An aspartate on a strand of the target lay at the heart of this binding site, ringed by hydrogen bonds from a nanobody. The target was a DUF2442 domain-containing protein from Alphaproteobacteria. All structures and outcomes here were computed rather than measured, and real binding may differ.

The target's sequence was: MSTLEIDVGDIRPVAVEFTADELVVTLADGRRIATPLDWYPSLLHASAAARTNFELMPMGIHWPELDEDLGIAGMLRGRSATRASQA

The starting nanobody, numbered sequentially along its chain, was: QVQLVETGGGLVQPGGSLRLSCTASGFTFSSYYMHWVRQAPGKGLEWLSSISKKRGRASYADSVKGRFTISRDNAKNTLYLQMNSLQPDDTAVYFCARSVFGSPIEDFDYWGQGTQVTVSS

Predicted starting complex, target first:
């Protein structure tokens, strides 16, 4: 069984958007990942200002006001693992 | 040299309490999420709890929520797990681990060697 191999340059986040119930991340290779916002209570309950105060990193997204770090590789790997892992 | 060393395991009676410590060295402790994971005899790894880098935001598996409390002291490079109301099903080897992101267990990049907790009459 093969593991997904991800080129770092391809998965670099370039945009972050919020809908009413989803976090949407756009990657440098054009893919978009949408995930339920309620999987991330820190983001769900944050003010609009805190949500939009993020830093795009080569492999993830950092929210300094929320102490939240979201890794793109983890978002891509597993539907069930993503829901189980809140840390 | 990255090291994570768990201590505080042992034998405890059902209903008892135990506090585990994980002492970190060889890296900037406050730059990492920290986690507790256990492995019961004959079972796979079970994620228990995670704590964010600086503000101590914690999350828990349903199986331990309300009984276990994760905490960290970044000045002492130490992670803790307070375990209350222990039952025989909590018998396992308990590991601490780190990650850069709030990520699934597959992304934890360094693990301690574990400490045995045994809950028995």
């Amino acid at each position: 069984m093969s593991t997904l191999e991800i080129d770092v340059g391809d998965i670099r986040p370039v945009a972050v958007e919020f809908t009413a119930d989803e976090l949407v991340v756009t990657l440098a290779d054009g893919r978009r990942i949408a995930t339920p916002l309620d999987w991330y209570p820190s983001l769900l309950h944050a003010s609009a200002a805190a949500r939009t105060n993020f830093e795009l990193m080569p492999m993830g997204i950092h929210w300094p006001e929320l102490d939240e770090d979201l890794g793109i590789a983890g978002m891509l790997r597993g539907r069930s693992a993503t829901r189980a892992s809140q840390a | 040299q990255v090291q994570l060393v768990e201590t505080g395991g042992g034998l405890v009676q059902p209903g008892g309490s135990l506090r585990l410590s994980c002492t970190a060295s060889g890296f900037t402790f406050s730059s990492y999420y920290m986690h507790w994971v256990r492995q019961a005899p004959g079972k796979g790894l079970e994620w228990l709890s995670s704590i964010s880098k600086k503000r101590g935001r914690a999350s828990y598996a349903d199986s331990v929520k309300g009984r276990f409390t994760i905490s960290r002291d970044n000045a002492k490079n130490t992670l803790y797990l307070q375990m209350n109301s222990l039952q025989p099903d909590d018998t396992a080897v308990y590991f601490c681990a780190r990650s850069v992101f709030g990520s699934p267990i597959e992304d934890f990049d360094y693990w301690g060697q574990g400490t045995q907790v045994t809950v028995s009459s």

That aspartate was the target's Asp67. Each candidate was built on the best design so far, the template, and compared with it.

We begin in the binder's CDR3, with phenylalanine 101 to tryptophan. The phenylalanine rested against the target's Met59, Gly60 and Asp69 through Gly71. Predicted binding was about the same, so the template stayed. In a shifted pose, tryptophan also reached the target's Met57, apparently to little benefit.

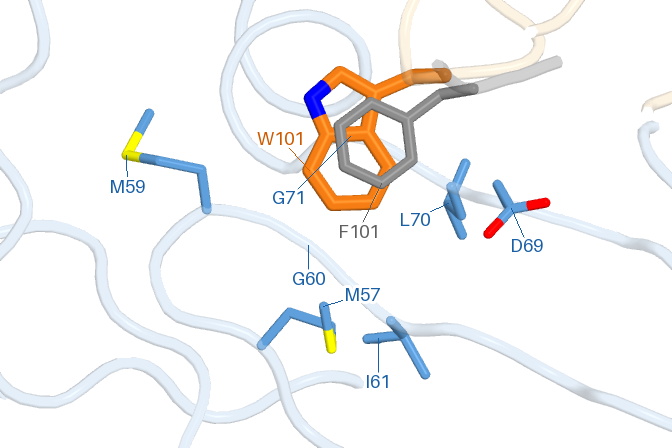
Phenylalanine 101 to tryptophan near target Met57 and Met59, with the old side chain gray, the new one orange and target residues blue. Only one of the repeated predictions is pictured each time, with dashes for its possible hydrogen bonds; the discussion ignores those that don't recur across predictions.

Next came lysine 53 to serine with proline 104 to aspartate. The lysine formed a salt bridge with the target's Asp69, while the proline grazed its Gly74. The pair underperformed in silico and was dropped. No reliable pose emerged; losing the salt bridge was a plausible cause, though this candidate could not separate the replacements.

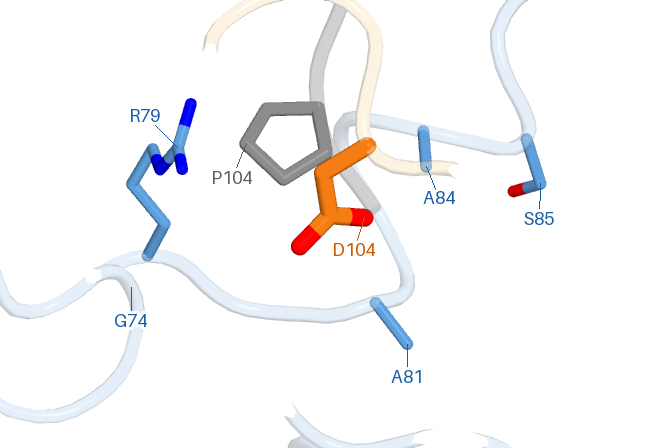
Proline 104 to aspartate, with target Gly74 and Arg79.

In CDR1, a candidate changed tyrosine 33 to histidine. The tyrosine hydrogen-bonded to the target's backbone at Asp67 and Asp69. Expected affinity hardly moved, and the tyrosine was kept. The pose shifted and the binder's Lys53 lost its packing on the target's Asp69, but histidine hydrogen-bonded to that aspartate, perhaps compensating.

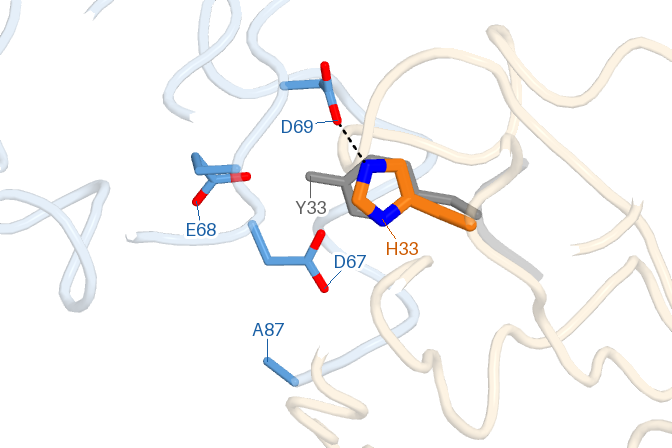
Tyrosine 33 to histidine, beside target Asp67, Glu68 and Asp69.

Changing tyrosine 33 to phenylalanine kept the ring and removed the hydroxyl that bonded to that backbone. This was predicted to impair binding. The complex could not be placed with confidence, but the contrast with histidine suggested that the ring needed a hydrogen-bonding group.

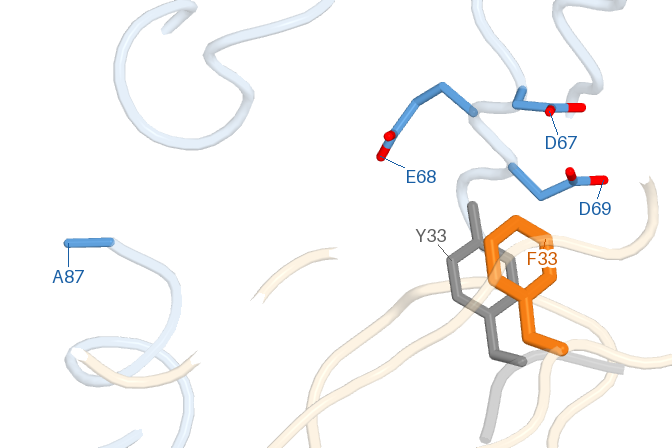
Tyrosine 33 to phenylalanine, beside target Asp67 and Asp69.

In CDR2, arginine 55 to asparagine came with arginine 57 to glycine. The binder's Arg55 touched the target's Glu65 and Asp67; its Arg57 met the target's Ser42 and Asp67 and formed a salt bridge with Glu68. The candidate was predicted to weaken binding and gave no dependable pose. Stripping positive charge from beside an acidic strand may have hurt, as may glycine's flexibility.

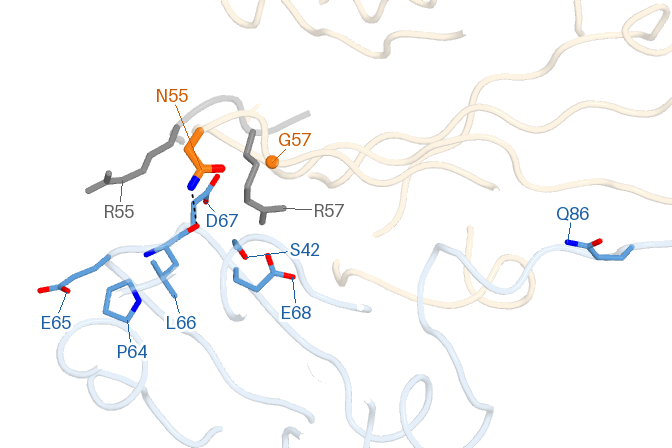
Arginine 55 to asparagine and arginine 57 to glycine, with target Ser42, Glu65, Asp67 and Glu68.

Nearby, serine 52 to glycine removed a side chain that hydrogen-bonded to the target's Asp67. The replacement was expected to reduce affinity. Without a trustworthy pose, the missing hydroxyl was only the likeliest explanation.

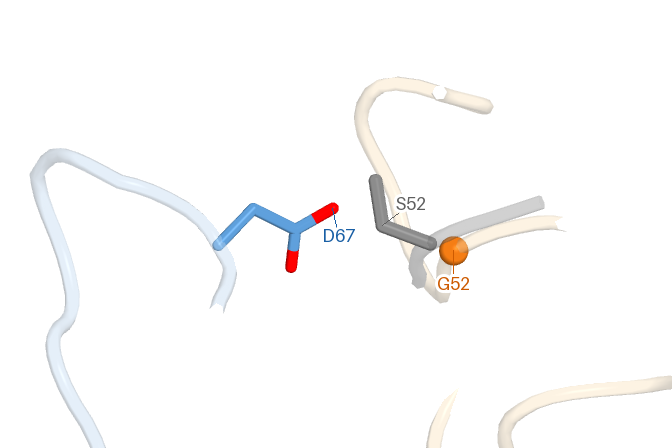
Serine 52 to glycine, next to target Asp67.

Back in CDR3, serine 103 to asparagine altered a residue with no steady hold on the target. This candidate outperformed the template in silico and took its place. The pose shifted, and asparagine lay against the target's Leu70 and Gly74 while hydrogen-bonding to the backbone of Gly71. Its amide probably spanned a gap that serine could not.

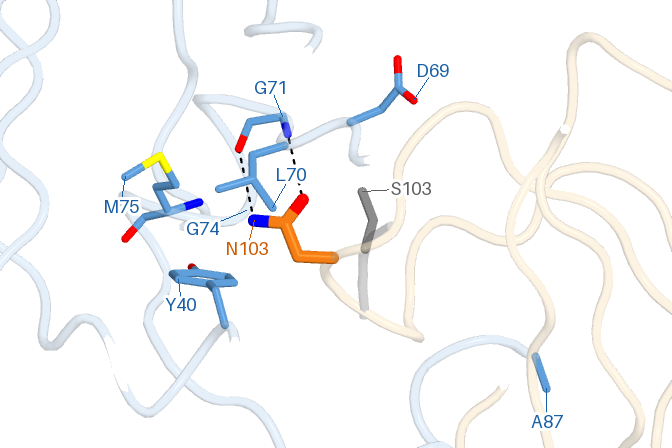
Serine 103 to asparagine, among target Leu70, Gly71 and Gly74.

Then arginine 55 to leucine was paired with glutamate 106 to asparagine. The arginine bonded to the target's backbone at Pro64 and Glu65 and touched Asp67; the glutamate formed a salt bridge with the target's Arg77. Together they were predicted to improve binding, and both were carried forward. In a shifted pose, leucine retained the packing and backbone hydrogen bond to the target's Asp67, asparagine had no lasting contact, and the binder's Pro104 settled against the target's Arg77. With polar bonds lost, the contacts did not readily explain the gain, and neither replacement could be credited alone.

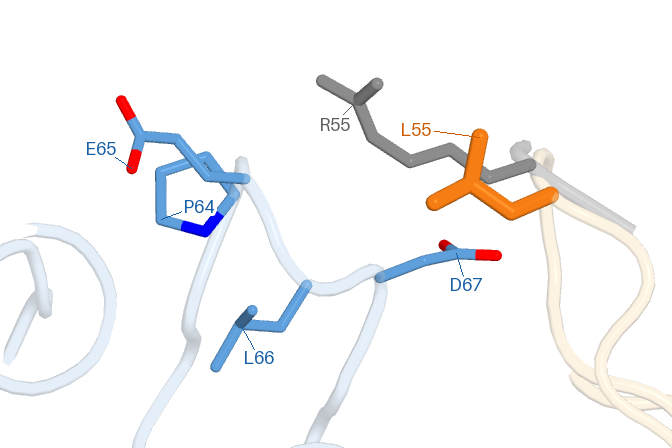
Arginine 55 to leucine, with target Pro64, Glu65 and Asp67.

Proline 104 to aspartate now returned by itself, at a point when the proline leaned on the target's Gly74 and Arg77. It was expected to enhance affinity and entered the template. Aspartate kept those contacts and added a salt bridge to that arginine, which the binder's Asn106 now touched too. Charge pairing was the likely reason, and it cast suspicion on the Lys53 replacement in the earlier pair, although the template had since changed.

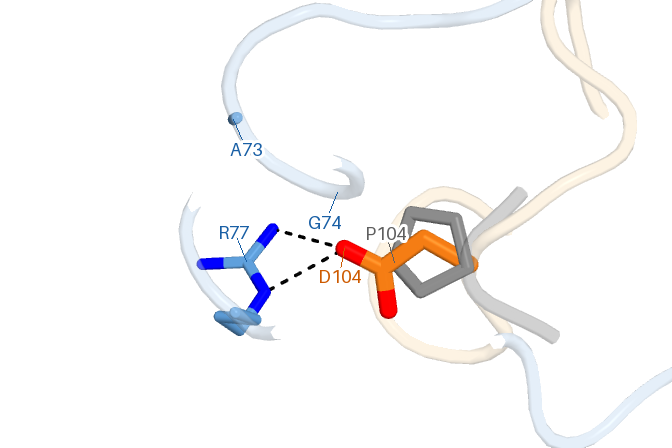
Proline 104 to aspartate, beside target Gly74 and Arg77.

Another candidate combined tyrosine 33 to threonine with alanine 58 to leucine. The tyrosine by now also hydrogen-bonded to the target's Glu68, while the alanine had no consistent contact. Predicted binding weakened greatly, and no credible pose remained. Threonine was probably too short to reach the strand, though the bulkier leucine may have contributed.

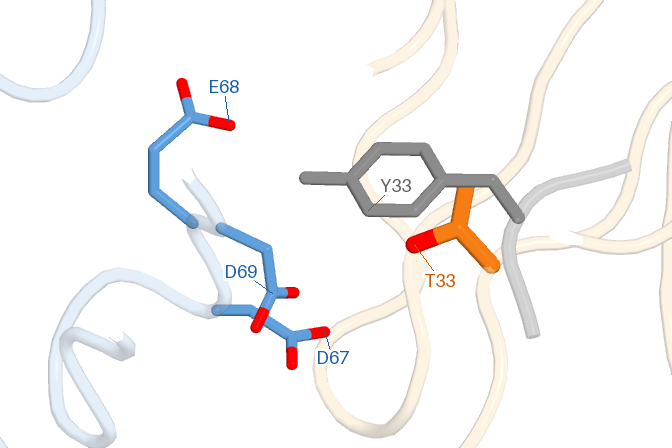
Tyrosine 33 to threonine, with target Asp67, Glu68 and Asp69.

Changing asparagine 103 to serine restored the starting residue. In this template, the asparagine touched the target's Leu70, bonded to Gly71 and, through its own backbone, to Ser80. The reversal underperformed in silico. Serine merely brushed the target's Arg83, and the binder's Asp104 lost contact with the target's Gly74. A regained salt bridge from the binder's Asp107 to the target's Arg77 apparently could not compensate.

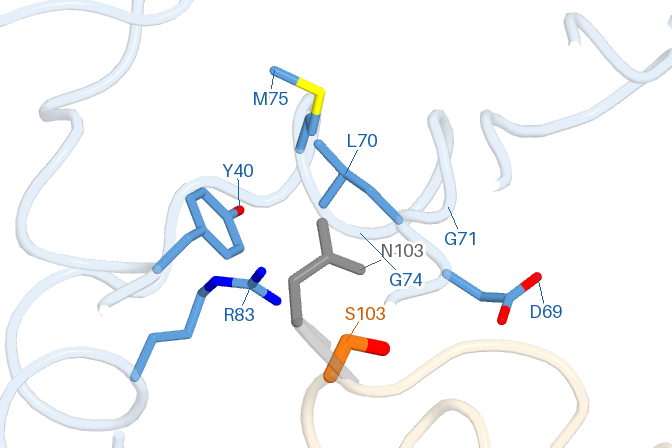
Asparagine 103 to serine, with target Leu70, Gly71 and Arg83.

Lysine 53 to valine exchanged the partner of the target's Asp69 for a short, nonpolar residue. It was predicted to impair binding severely. No pose was reliable, but both replacements tried here were consistent with a need for a long, positively charged side chain.

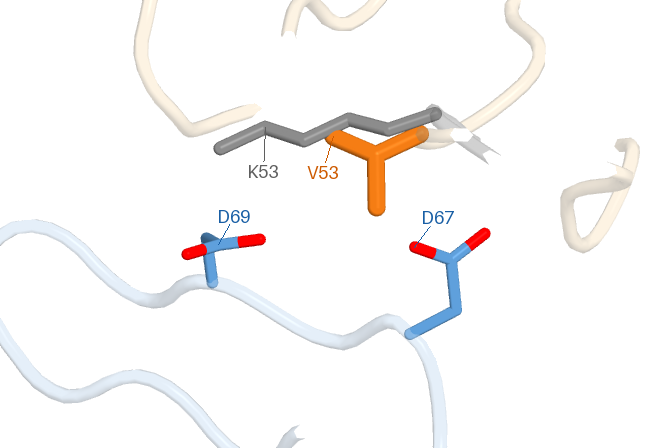
Lysine 53 to valine, laid onto the template's pose beside target Asp67 and Asp69.

Serine 52 to glycine was then repeated on the current template, where the serine still bonded to the target's Asp67. This time expected affinity fell sharply. The pose moved, glycine scarcely reached that aspartate, and the binder's Tyr33 lost its bond to the target's Glu68. The small hydroxyl seemed to help keep the loops aligned on the strand.

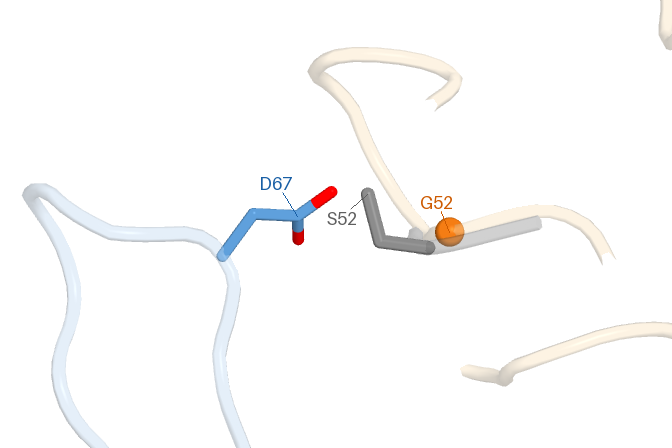
Serine 52 to glycine, facing target Asp67.

Asparagine 106 to aspartate put a charge on a residue that rested against the target's Arg77. Predicted binding was essentially unchanged, and the template stood. Aspartate paired with the target's Arg79 instead, possibly an even trade.

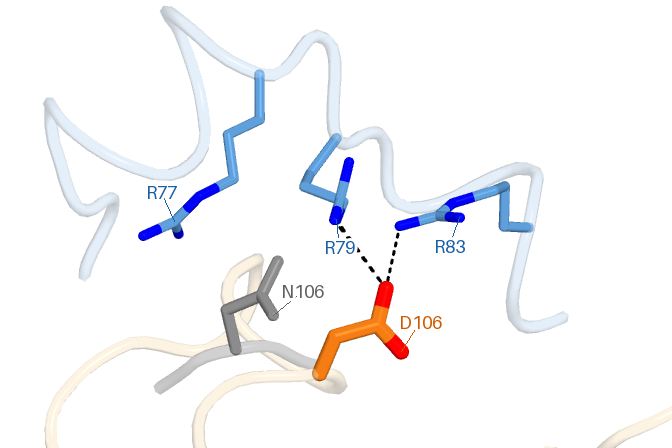
Asparagine 106 to aspartate, with target Arg77, Arg79 and Arg83.

Asparagine 103 to serine was also tried with isoleucine 105 to phenylalanine. The asparagine held the target's Leu70, Gly71 and Ser80, whereas the isoleucine had no regular partner. The combination was expected to reduce affinity. Serine made only glancing contacts and phenylalanine found nothing stable, so the lost amide probably explained the result, as when serine came alone.

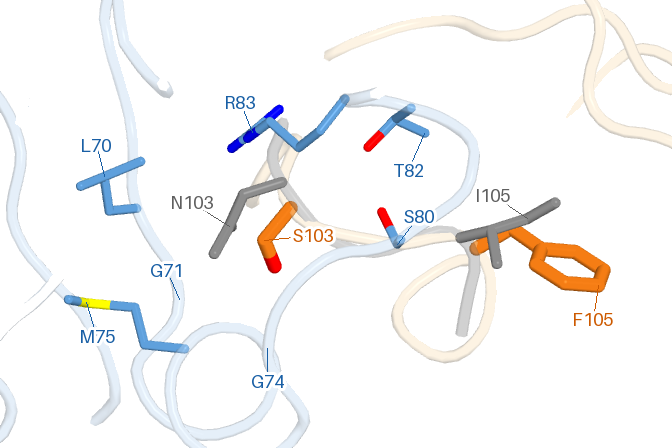
Asparagine 103 to serine and isoleucine 105 to phenylalanine, with target Leu70, Gly71 and Ser80.

Asparagine 103 to isoleucine placed a similarly sized hydrocarbon where the amide had bonded to the target's Gly71. It underperformed by a wide margin in silico. The pose shifted and isoleucine made no steady contact, suggesting that size could not substitute for hydrogen bonding.

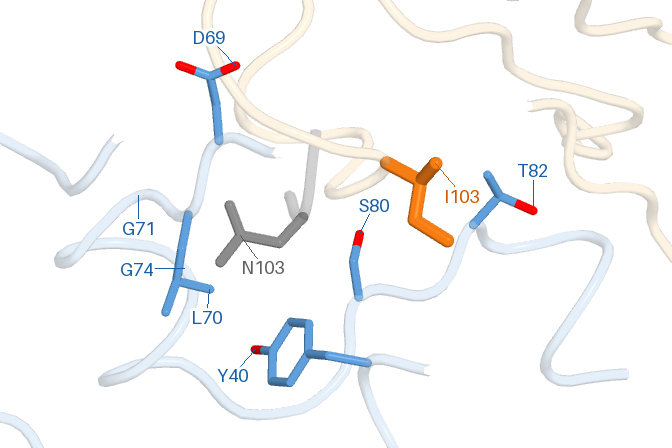
Asparagine 103 to isoleucine, near target Leu70, Gly71 and Gly74.

Serine 59 to isoleucine came with phenylalanine 101 to isoleucine. The serine skimmed the target's Thr82, Ala84 and Ser85, and the phenylalanine covered the patch around its Met59. The pair was predicted to weaken binding greatly. The binder's Ile59 met the target's Ala84, while its Ile101 kept the strand contacts but missed the target's Met59 and Gly60. Losing the ring's reach was a plausible cause, although neither replacement was tested alone.

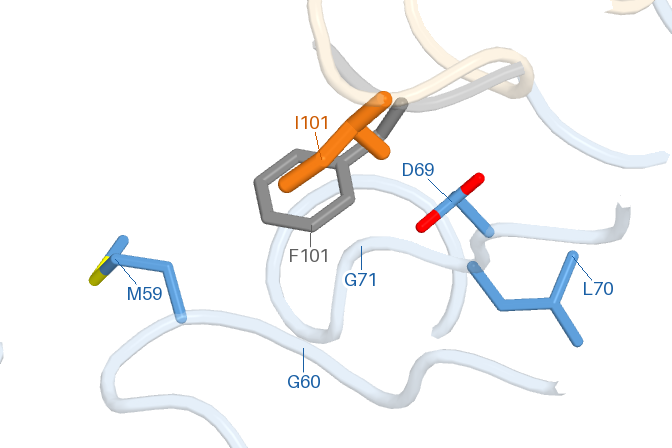
Phenylalanine 101 to isoleucine, with target Met59, Gly60 and Leu70.

Valine 100 to glutamate changed a residue in faint contact with the target's Asp69. The candidate performed on a par in silico and was not adopted. The binder's Asn106 slipped off the target's Arg77, but glutamate stayed as peripheral as valine, perhaps explaining why its charge was tolerated.

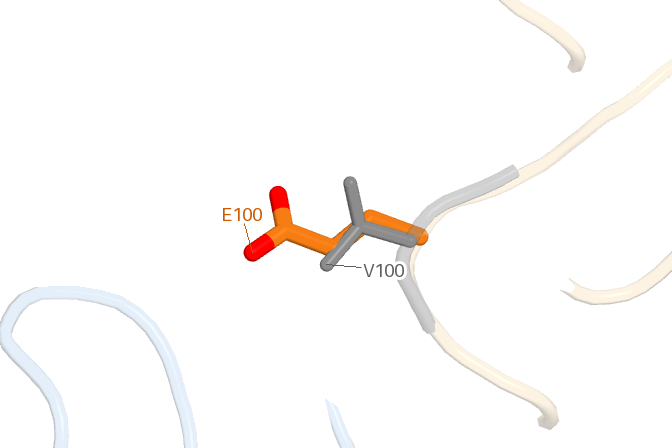
Valine 100 to glutamate, with no target residue close enough to be drawn.

The best design therefore carried arginine 55 to leucine, serine 103 to asparagine, proline 104 to aspartate and glutamate 106 to asparagine. It far outperformed the start in silico, with a moderately confident predicted interface.

Its sequence was: QVQLVETGGGLVQPGGSLRLSCTASGFTFSSYYMHWVRQAPGKGLEWLSSISKKLGRASYADSVKGRFTISRDNAKNTLYLQMNSLQPDDTAVYFCARSVFGNDINDFDYWGQGTQVTVSS

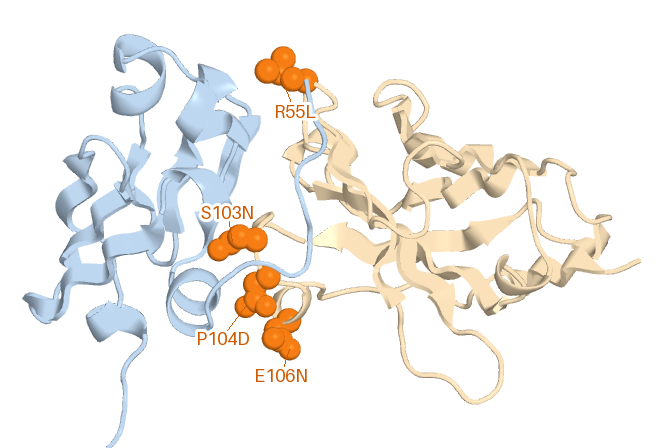
The whole final complex, with the target pale blue, the binder pale orange and side chains that differ from the start as orange spheres.

So what did this target want? Along its acidic strand, from Asp67 to Asp69, the predictions favored a binder with a hydrogen-bonding ring at 33, a small hydroxyl at 52 and positive charge at 53 and, less certainly, 57. Position 55 could do without a charge. In CDR3, they favored an aromatic ring at 101 over the target's Met59, an amide at 103 reaching its Gly71 backbone, and an acid at 104 facing its Arg77. They disfavored removing the polar groups at 33, 52 or 53, and making 103 shorter or nonpolar, while a larger ring at 101 or an added acid at 100 or 106 brought no predicted gain.